# Reshaping an antibody against ribonuclease VapC

The target, the bacterial ribonuclease VapC: MGVIFDTSEIITLERNRGQIAEIVLGREDELFGISVITVAELLHGVERADTETRKIKRQAFVEKVIEFFPVYSVDVTVARIYARLWASLAQKNLTVGAHDLIIAATAMALNYTVITSNLRDYKKIEGLKIEEKN

The starting antibody Fv, with its heavy and light variable domains: VH: QVQLQQPGADLVRPGVSVKLSCKASGYISTRTVINWVKQRPGQGLEWIGMIFPGFEYERLSQKFKDKATLTVDKSSSTAYMQLSSPTSEDSAVYYCARSELGRSEFEYWGQGTLVTVSA VL: DIVLTQSPASLTVSLGQRATISCRASKSAEFRGRQRLEWYQQKPGQPPKLLIYRASNLDSGIPARFSGSGSRTDFTLTINPVEADDVATYYCQQSTNWLPTFGGGTKLEIK

The two are predicted to dock like this:
């Protein structure tokens, strides 16, 4: 059993580091991980920092995230699920951002739940297990 | 195996801050939590706070917010608790105890440091 | 804060008899389907030692004569049979609300 954090939930940890303790309390039998696309999004934020001080601080946080969380790659299994979801959403005239769809496909490949506060966007994806972050 | 090493005693003058150490031997995981517990002579256990080195997160009980500061030196695997402005009420044994993030049990305990604040 | 009330404060038993120690919580210690209550033994001059975690799970290396039971607000530590090595103070602990609290302790003596 396991959970994939969406990128916005990891960004929230930078501002409220105690939040990880709240989320994992009493869930000692679950795995908590992130998609490699989340790592890419965090590193993009490092490269966009407007001061060297901010860049160093953001880089340090991203390295802690990579060290703490299992990071799941986008392999062919994930790509097959992604393609199916993308086609299904298009048929319904719905859109989900490409990075969020990769996160969802990664969770589905692992049979994991996505934890997110963006319930509206992820609910568009049929078959996805979602945990709303309060 | 994890062992937590604390100095046996520290004699402290009133008002002079003291920094207590807790050195972990063995492997420290990214999920390790170091807790601090106070015990006055002949009395019960009182949780002071904890530090989670993985994200450098400190949480203190309300009673100790202005008394204690928790830090960690990851390179030496040593946690520290600083007591500010000690008074006789701070004379106690101070334990460090290791738990794992997401769990409640304190599985490994240091031997404790007896802090005596001279009159 | 969740207050843990232990009873009795002191208990005297004979060798070979059963000792029962109670811990009552001011709020339920159940969190995410498990009872988040621990028991510790503390002998004079020593740190506390974990006996029982999550109300009923025996920690590694602890003799089977120690057991824990209970749920929500009412918990019991049982020592049966009591041996001389069990002279100690026993504490319960909970952490369901991010703020660990301890009971006041129960001192066990052998007559």
């Amino acid at each position: 059993m396991g959970v994939i954090f969406d990128t916005s939930e990891i960004i929230t940890l930078e501002r409220n580091r105690g939040q990880i303790a709240e989320i994992v309390l009493g869930r000692e039998d679950e795995l908590f991980g992130i998609s490699v696309i989340t790592v890419a999004e965090l590193l993009h934020g490092v490269e966009r920092a407007d001061t060297e001080t901010r860049k160093i601080k953001r880089q340090a946080f991203v390295e802690k995230v990579i060290e703490f969380f299992p990071v799941y790659s986008v392999d062919v299994t994930v790509a097959r699920i992604y393609a199916r979801l993308w086609a299904s959403l298009a048929q319904k005239n719905l859109t989900v951002g490409a990075h969020d769809l990769i996160i969802a496909a990664t969770a589905m490949a692992l049979n994991y739940t996505v934890i997110t506060s963006n319930l509206r966007d992820y609910k568009k994806i049929e078959g996805l297990k979602i945990e709303e972050k309060n | 195996q994890v062992q937590l090493q604390q100095p046996g005693a520290d004699l402290v003058r009133p008002g002079v801050s003291v920094k207590l150490s807790c050195k972990a031997s063995g492997y420290i995981s990214t999920r390790t939590v170091i807790n601090w517990v106070k015990q006055r002579p002949g009395q019960g256990l009182e949780w002071i706070g904890m530090i989670f080195p993985g994200f450098e997160y400190e949480r203190l009980s309300q009673k100790f917010k202005d008394k204690a500061t928790l830090t960690v030196d990851k390179s030496s695997s040593t946690a520290y608790m600083q007591l500010s402005s000690p008074t006789s009420e701070d004379s106690a044994v101070y334990y460090c105890a290791r738990s794992e993030l997401g769990r409640s049990e304190f599985e490994y305990w240091g031997q404790g440091t007896l802090v005596t604040v001279s009159a | 804060d969740i207050v843990l009330t232990q009873s009795p404060a002191s208990l005297t038993v004979s060798l070979g008899q059963r000792a029962t120690i109670s811990c009552r919580a001011s709020k339920s210690a159940e969190f995410r389907g498990r009872q988040r209550l621990e028991w510790y033994q503390q002998k004079p001059g020593q740190p506390p030692k974990l006996l029982i975690y999550r109300a009923s799970n025996l920690d590694s290396g602890i003799p089977a004569r120690f057991s824990g039971s209970g749920s929500r607000t009412d918990f019991t530590l049982t020592i049966n049979p009591v041996e001389a090595d069990d002279v100690a103070t026993y504490y319960c602990q909970q952490s369901t609300n991010w703020l660990p609290t301890f009971g006041g302790g129960t001192k066990l003596e052998i007559k």

The site on VapC comprised two helical stretches, bearing Ile20, Ala21 and Val24 on one and Phe61, Lys64 and Phe68 on the other, plus an acidic loop from Leu25 to Glu30. Numbering runs sequentially along each chain, without an antibody numbering scheme. Every structure and change in binding described here was computed, not measured.

## 1. Heavy-chain F55Y and Y57N

With F55Y and Y57N, binding was expected to fall sharply from the starting design. Heavy-chain Phe55 had nestled among the target's Arg17, Ile20, Phe61 and Phe68, with Tyr57 against Arg17 and Gly18. No reliable pose emerged for the variant. Both swaps added polarity, which may suit this greasy patch poorly.

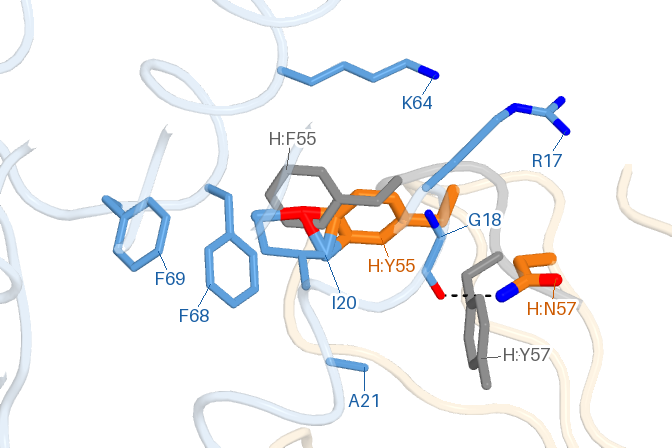
Heavy-chain F55Y and Y57N near target Arg17, Gly18, Ile20 and Phe68, with old side chains gray, new ones orange and target residues blue. Dashes in these pictures mark polar contacts in a single prediction; the text goes by what most predictions agree on, which may be fewer bonds.

## 2. Heavy-chain L101I and light-chain R36E

Once L101I and R36E were made, the predicted interaction was badly undermined. Heavy-chain Leu101 had touched the target's Ile20, Ala21, Val24 and Phe68. Light-chain Arg36 had hydrogen-bonded to the target's Gly26 backbone and salt-bridged Glu28. The variant could not be placed confidently; charge reversal beside an acidic loop is one plausible cause.

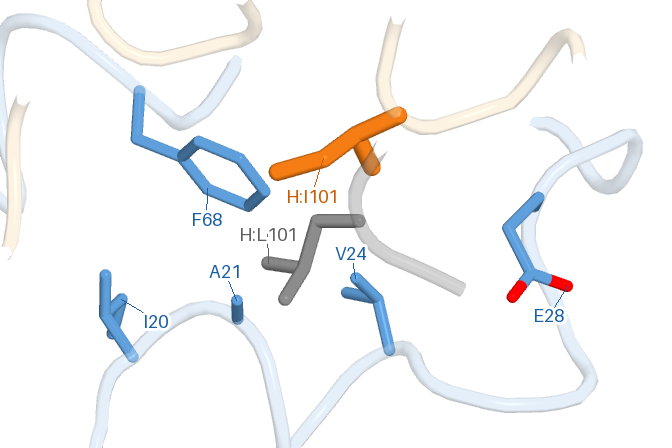
Heavy-chain L101I near target Ile20, Ala21, Val24 and Phe68.

## 3. Heavy-chain E56D and light-chain R32Y

According to the prediction, E56D and R32Y made the antibody far worse at holding VapC. Heavy-chain Glu56 had formed a salt bridge with target Lys64, and light-chain Arg32 a hydrogen bond to the backbone of target Leu25. The shorter aspartate might not reach its partner, but there was no dependable pose to check.

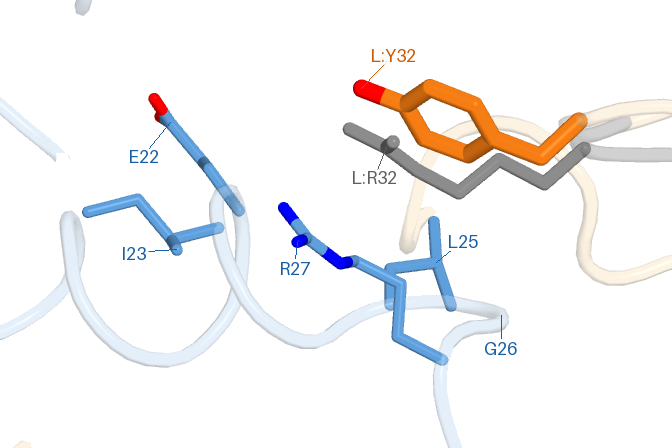
Light-chain R32Y, laid onto the earlier design's pose, near target Leu25, Gly26 and Arg27.

## 4. Heavy-chain F52H and light-chain R32K

Versus the starting design, the F52H and R32K variant was predicted to bind much worse. Heavy-chain Phe52 had rested on the target's Ile20 and Phe68, hydrophobic neighbours that may be less welcoming to histidine. Lysine preserved the charge of light-chain Arg32 but not its shape. The new contacts remained uncertain.

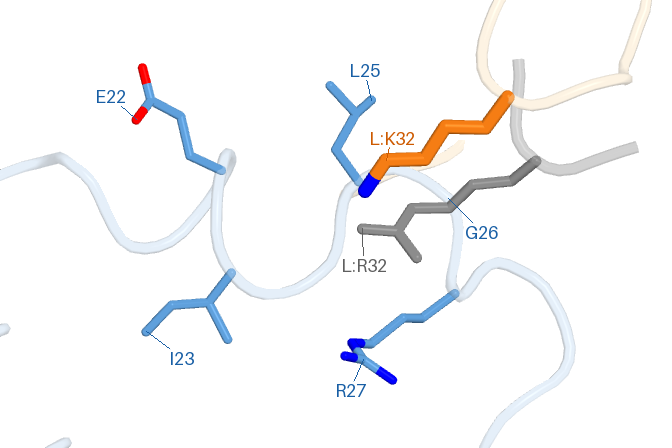
Light-chain R32K near target Leu25, Gly26 and Arg27.

## 5. Light-chain F31L and W98L

With F31L and W98L, the modelled association seemed to improve, and this variant became the current lead. Light-chain Leu31 still touched target Leu25, while Leu98 kept the tryptophan's partners, target Ala21, Glu22 and Leu25. Smaller side chains may have fitted more comfortably, though the unchanged contacts did not explain the gain.

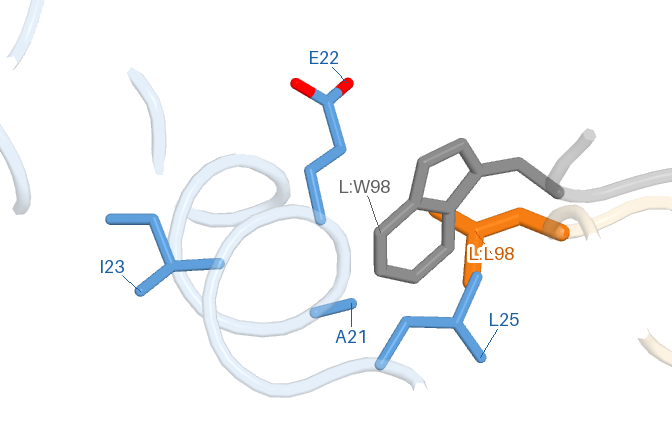
Light-chain W98L near target Ala21, Glu22 and Leu25.

## 6. Heavy-chain G54Y and F55G

Relative to the current lead, G54Y and F55G made the predicted interaction far weaker. Heavy-chain Gly54 had only grazed target Lys64, whereas Phe55 had engaged both helices. No convincing pose was found. Shifting the aromatic ring along by one residue probably left its old niche empty.

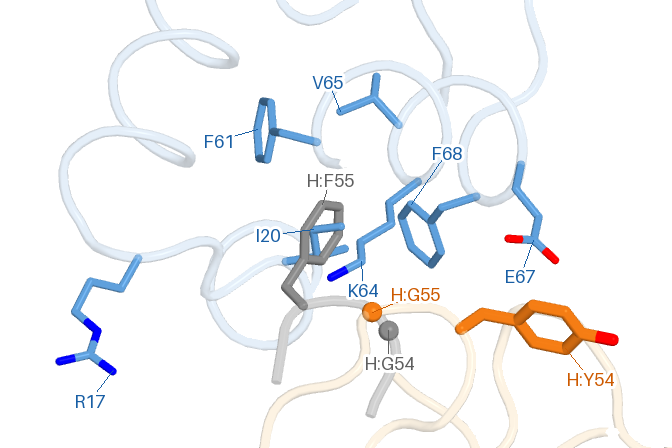
Heavy-chain G54Y and F55G near target Arg17, Ile20, Phe61, Lys64 and Phe68.

## 7. Heavy-chain F55I and light-chain R54K

For F55I with R54K, binding was expected to drop far below the current lead's. Light-chain Lys54 preserved the salt bridge to target Glu28. Heavy-chain Ile55, however, touched only target Phe68, losing Arg17, Ile20 and Phe61, and heavy-chain Phe52 and Leu101 also left Ile20. Hydrophobicity alone apparently could not replace the ring, even with new salt bridges forming elsewhere.

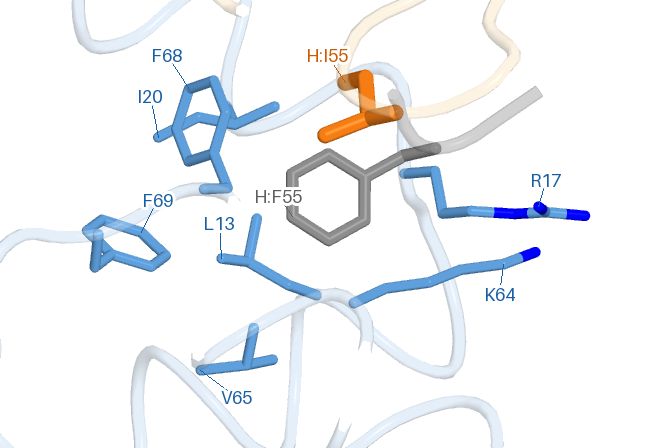
Heavy-chain F55I near target Arg17, Ile20 and Phe68.

## 8. Heavy-chain T30P and light-chain L98W

Once T30P and L98W were introduced, the computed interaction weakened. Heavy-chain Pro30 kept the threonine's contact with target Phe68 but lost Glu67. The restored light-chain Trp98 touched target Ala21 and Leu25 but missed Glu22. This fitted a preference for leucine there, although the rigid proline could equally have been responsible.

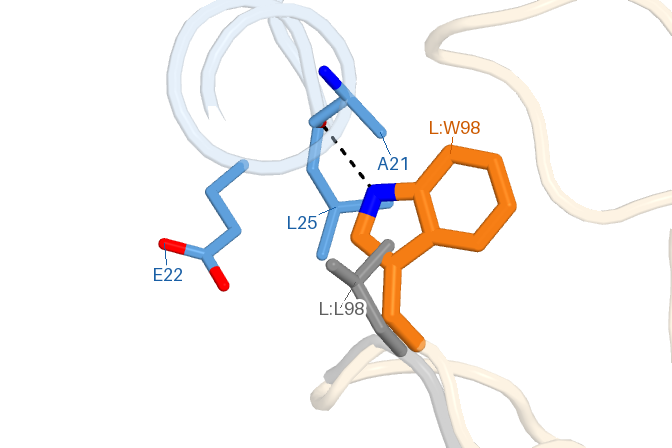
Light-chain L98W near target Ala21, Glu22 and Leu25.

## 9. Heavy-chain Y57D and light-chain S95R

The prediction was that Y57D and S95R made the antibody worse at holding its target. Heavy-chain Asp57 traded target Arg17 and Gly18 for contacts that included backbone hydrogen bonds to Ile20 and Ala21. Light-chain Ser95 had just brushed target Leu25; arginine there salt-bridged Asp29. But the pose shifted and the bridge from heavy-chain Glu56 to target Lys64 broke, so the new bonds may have cost more than they added.

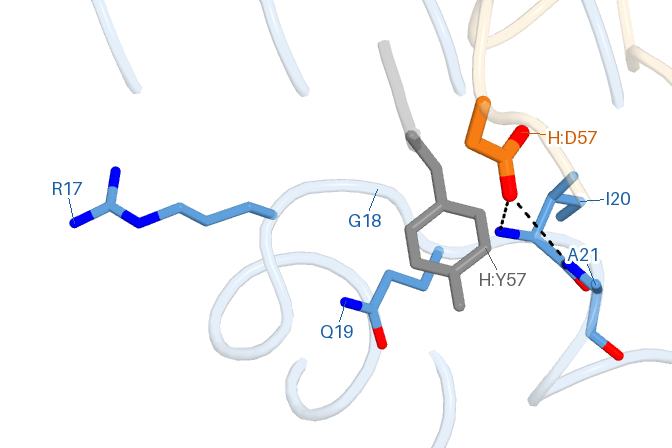
Heavy-chain Y57D near target Arg17, Gly18, Ile20 and Ala21.

## 10. Heavy-chain G102F and light-chain Q35N

Versus the current lead, the G102F and Q35N variant was predicted to bind better, and it took over. Heavy-chain Phe102 kept glycine's backbone hydrogen bond with target Gly26 and added packing against Val24, Arg27, Glu28, Phe32 and Phe68. Light-chain residue 35 made no lasting contact before or after. Filling vacant space with a ring was the likelier explanation, though it was not tested alone.

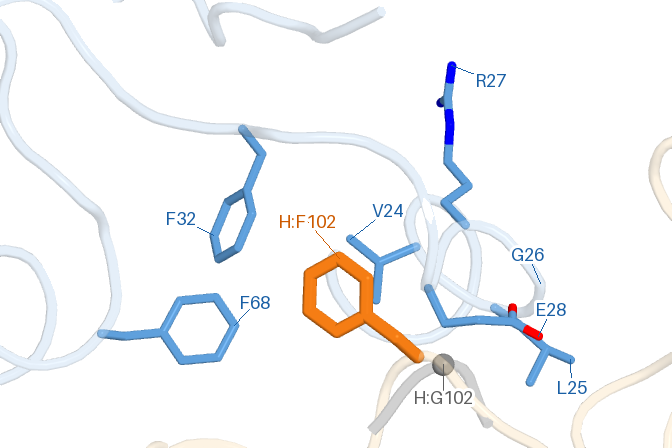
Heavy-chain G102F near target Val24, Gly26, Arg27, Glu28, Phe32 and Phe68.

## 11. Heavy-chain F102K and light-chain R32W

With F102K and R32W, the modelled association seemed to hold about level, so the current lead stayed. Heavy-chain Lys102 lost target Phe68 but kept the ring's other partners and added a hydrogen bond to the Glu30 backbone. Its long hydrocarbon stem probably stood in for the ring. Light-chain Trp32 still touched target Arg27, shedding arginine's like-charge pairing there but also its backbone bonds to Ile23 and Leu25.

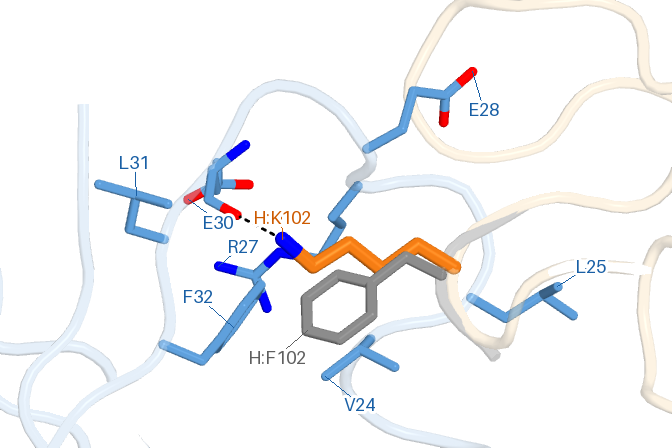
Heavy-chain F102K near target Val24, Arg27, Glu28, Glu30 and Phe32.

## 12. Heavy-chain E56Y and Y57L

Relative to the current lead, E56Y and Y57L left the computed interaction much weaker. Heavy-chain Tyr56 merely skimmed target Lys64, where glutamate had formed a salt bridge, and Leu57 kept target Gly18 but lost Arg17. Giving up both a charge pair and a flat ring against arginine probably loosened this loop.

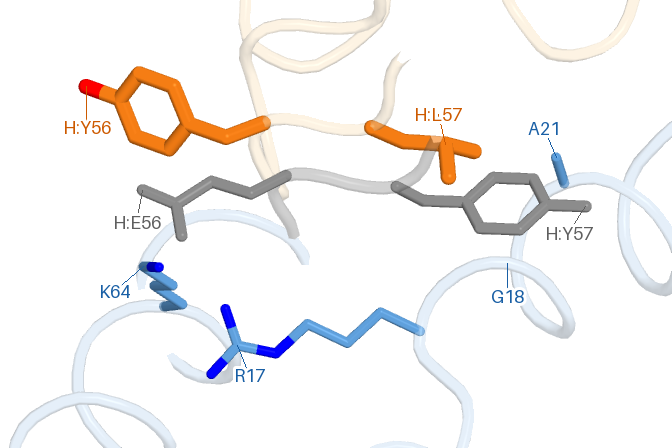
Heavy-chain E56Y and Y57L near target Arg17, Gly18 and Lys64.

## 13. Heavy-chain F52L and R59M

Binding of the F52L and R59M variant was expected to decrease from the current lead. Heavy-chain Leu52 lost the ring's contact with target Phe68 and only grazed Ile20 and Ala21, while residue 59 had no stable partner either way. Heavy-chain Phe55 also slipped off target Phe61, Lys64 and Val65, suggesting that Phe52 had helped position it.

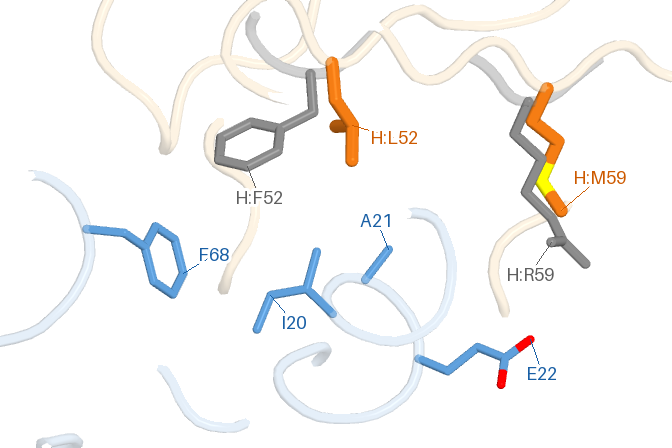
Heavy-chain F52L and R59M near target Ile20, Ala21 and Phe68.

## 14. Light-chain L31M and R36Y

Once L31M and R36Y were in place, the predicted interaction was severely undermined. Light-chain Met31 touched target Leu25, as leucine had. Tyr36 hydrogen-bonded to target Glu28, but arginine's salt bridge and its bond to the Gly26 backbone were gone. As with the earlier glutamate, removing positive charge here looked costly.

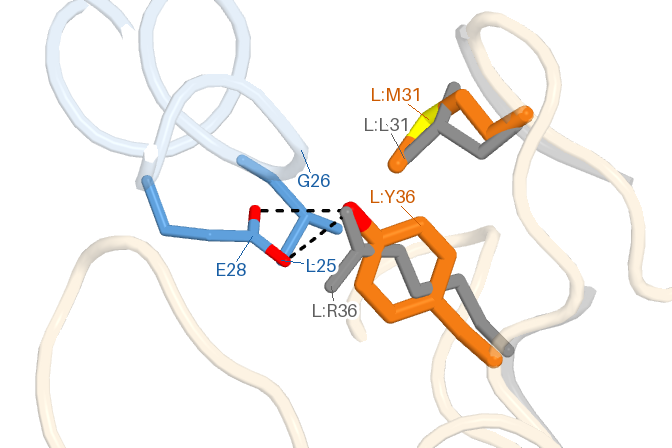
Light-chain L31M and R36Y near target Leu25, Gly26 and Glu28.

## 15. Heavy-chain G54F and light-chain S95D

According to the prediction, G54F and S95D made the antibody better at holding VapC, and the variant became the current lead. Where glycine had scarcely reached target Lys64, heavy-chain Phe54 lay against Lys64, Glu67 and Phe68 and made a backbone hydrogen bond to Lys64. Light-chain Asp95, like serine, just brushed target Leu25, while light-chain Arg32 gained a salt bridge to target Glu131. Unlike in variant 6, the added ring joined heavy-chain Phe55, which may explain the difference, though neither swap was isolated.

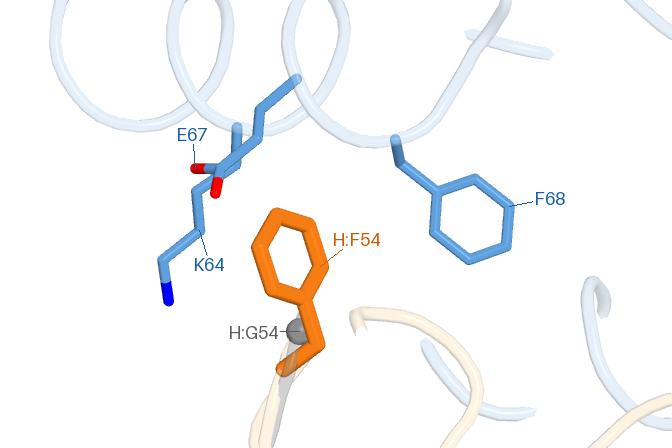
Heavy-chain G54F near target Lys64, Glu67 and Phe68.

## What VapC wants from a binder

The best design was variant 15, predicted to bind far better than the start. It carried heavy-chain G54F and G102F, and light-chain F31L, Q35N, S95D and W98L.

Its sequences: VH: QVQLQQPGADLVRPGVSVKLSCKASGYISTRTVINWVKQRPGQGLEWIGMIFPFFEYERLSQKFKDKATLTVDKSSSTAYMQLSSPTSEDSAVYYCARSELFRSEFEYWGQGTLVTVSA VL: DIVLTQSPASLTVSLGQRATISCRASKSAELRGRNRLEWYQQKPGQPPKLLIYRASNLDSGIPARFSGSGSRTDFTLTINPVEADDVATYYCQQDTNLLPTFGGGTKLEIK

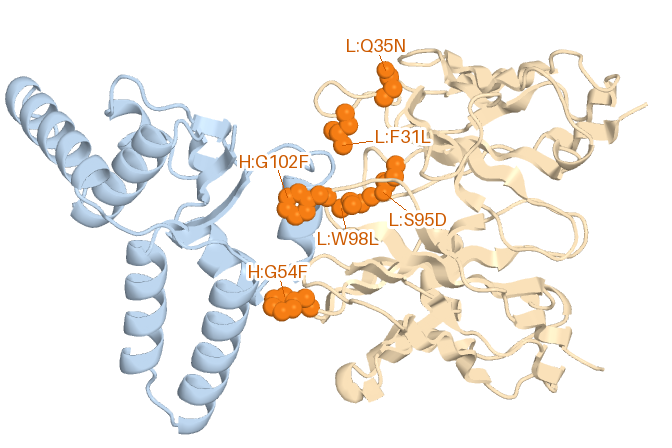
The final complex, with VapC pale blue, the antibody pale orange and side chains that differ from the start as orange spheres.

Because swaps came in pairs, preferences at single positions remain inferences. Against the target's helices, the predictions favored a hydrophobic cluster around Phe68: heavy-chain Phe52, Phe54, Phe55 and Leu101. Beside it, they favored heavy-chain Tyr57 on target Arg17 and heavy-chain Glu56 paired with target Lys64. Heavy-chain position 102 seemed to want a sizeable side chain reaching target Val24 and Phe32, either phenylalanine or lysine.

At the acidic loop, the predictions favored positive charge, especially light-chain Arg36, with light-chain Arg34 and Arg54 also bridging to target Glu28 or Asp29. Leucines at light-chain 31 and 98 suited target Leu25.

They disfavored replacing the rings at heavy-chain 52, 55 and 57, shortening or neutralizing heavy-chain Glu56, removing the charge of light-chain Arg36, and gaining polar bonds at the price of a shifted pose.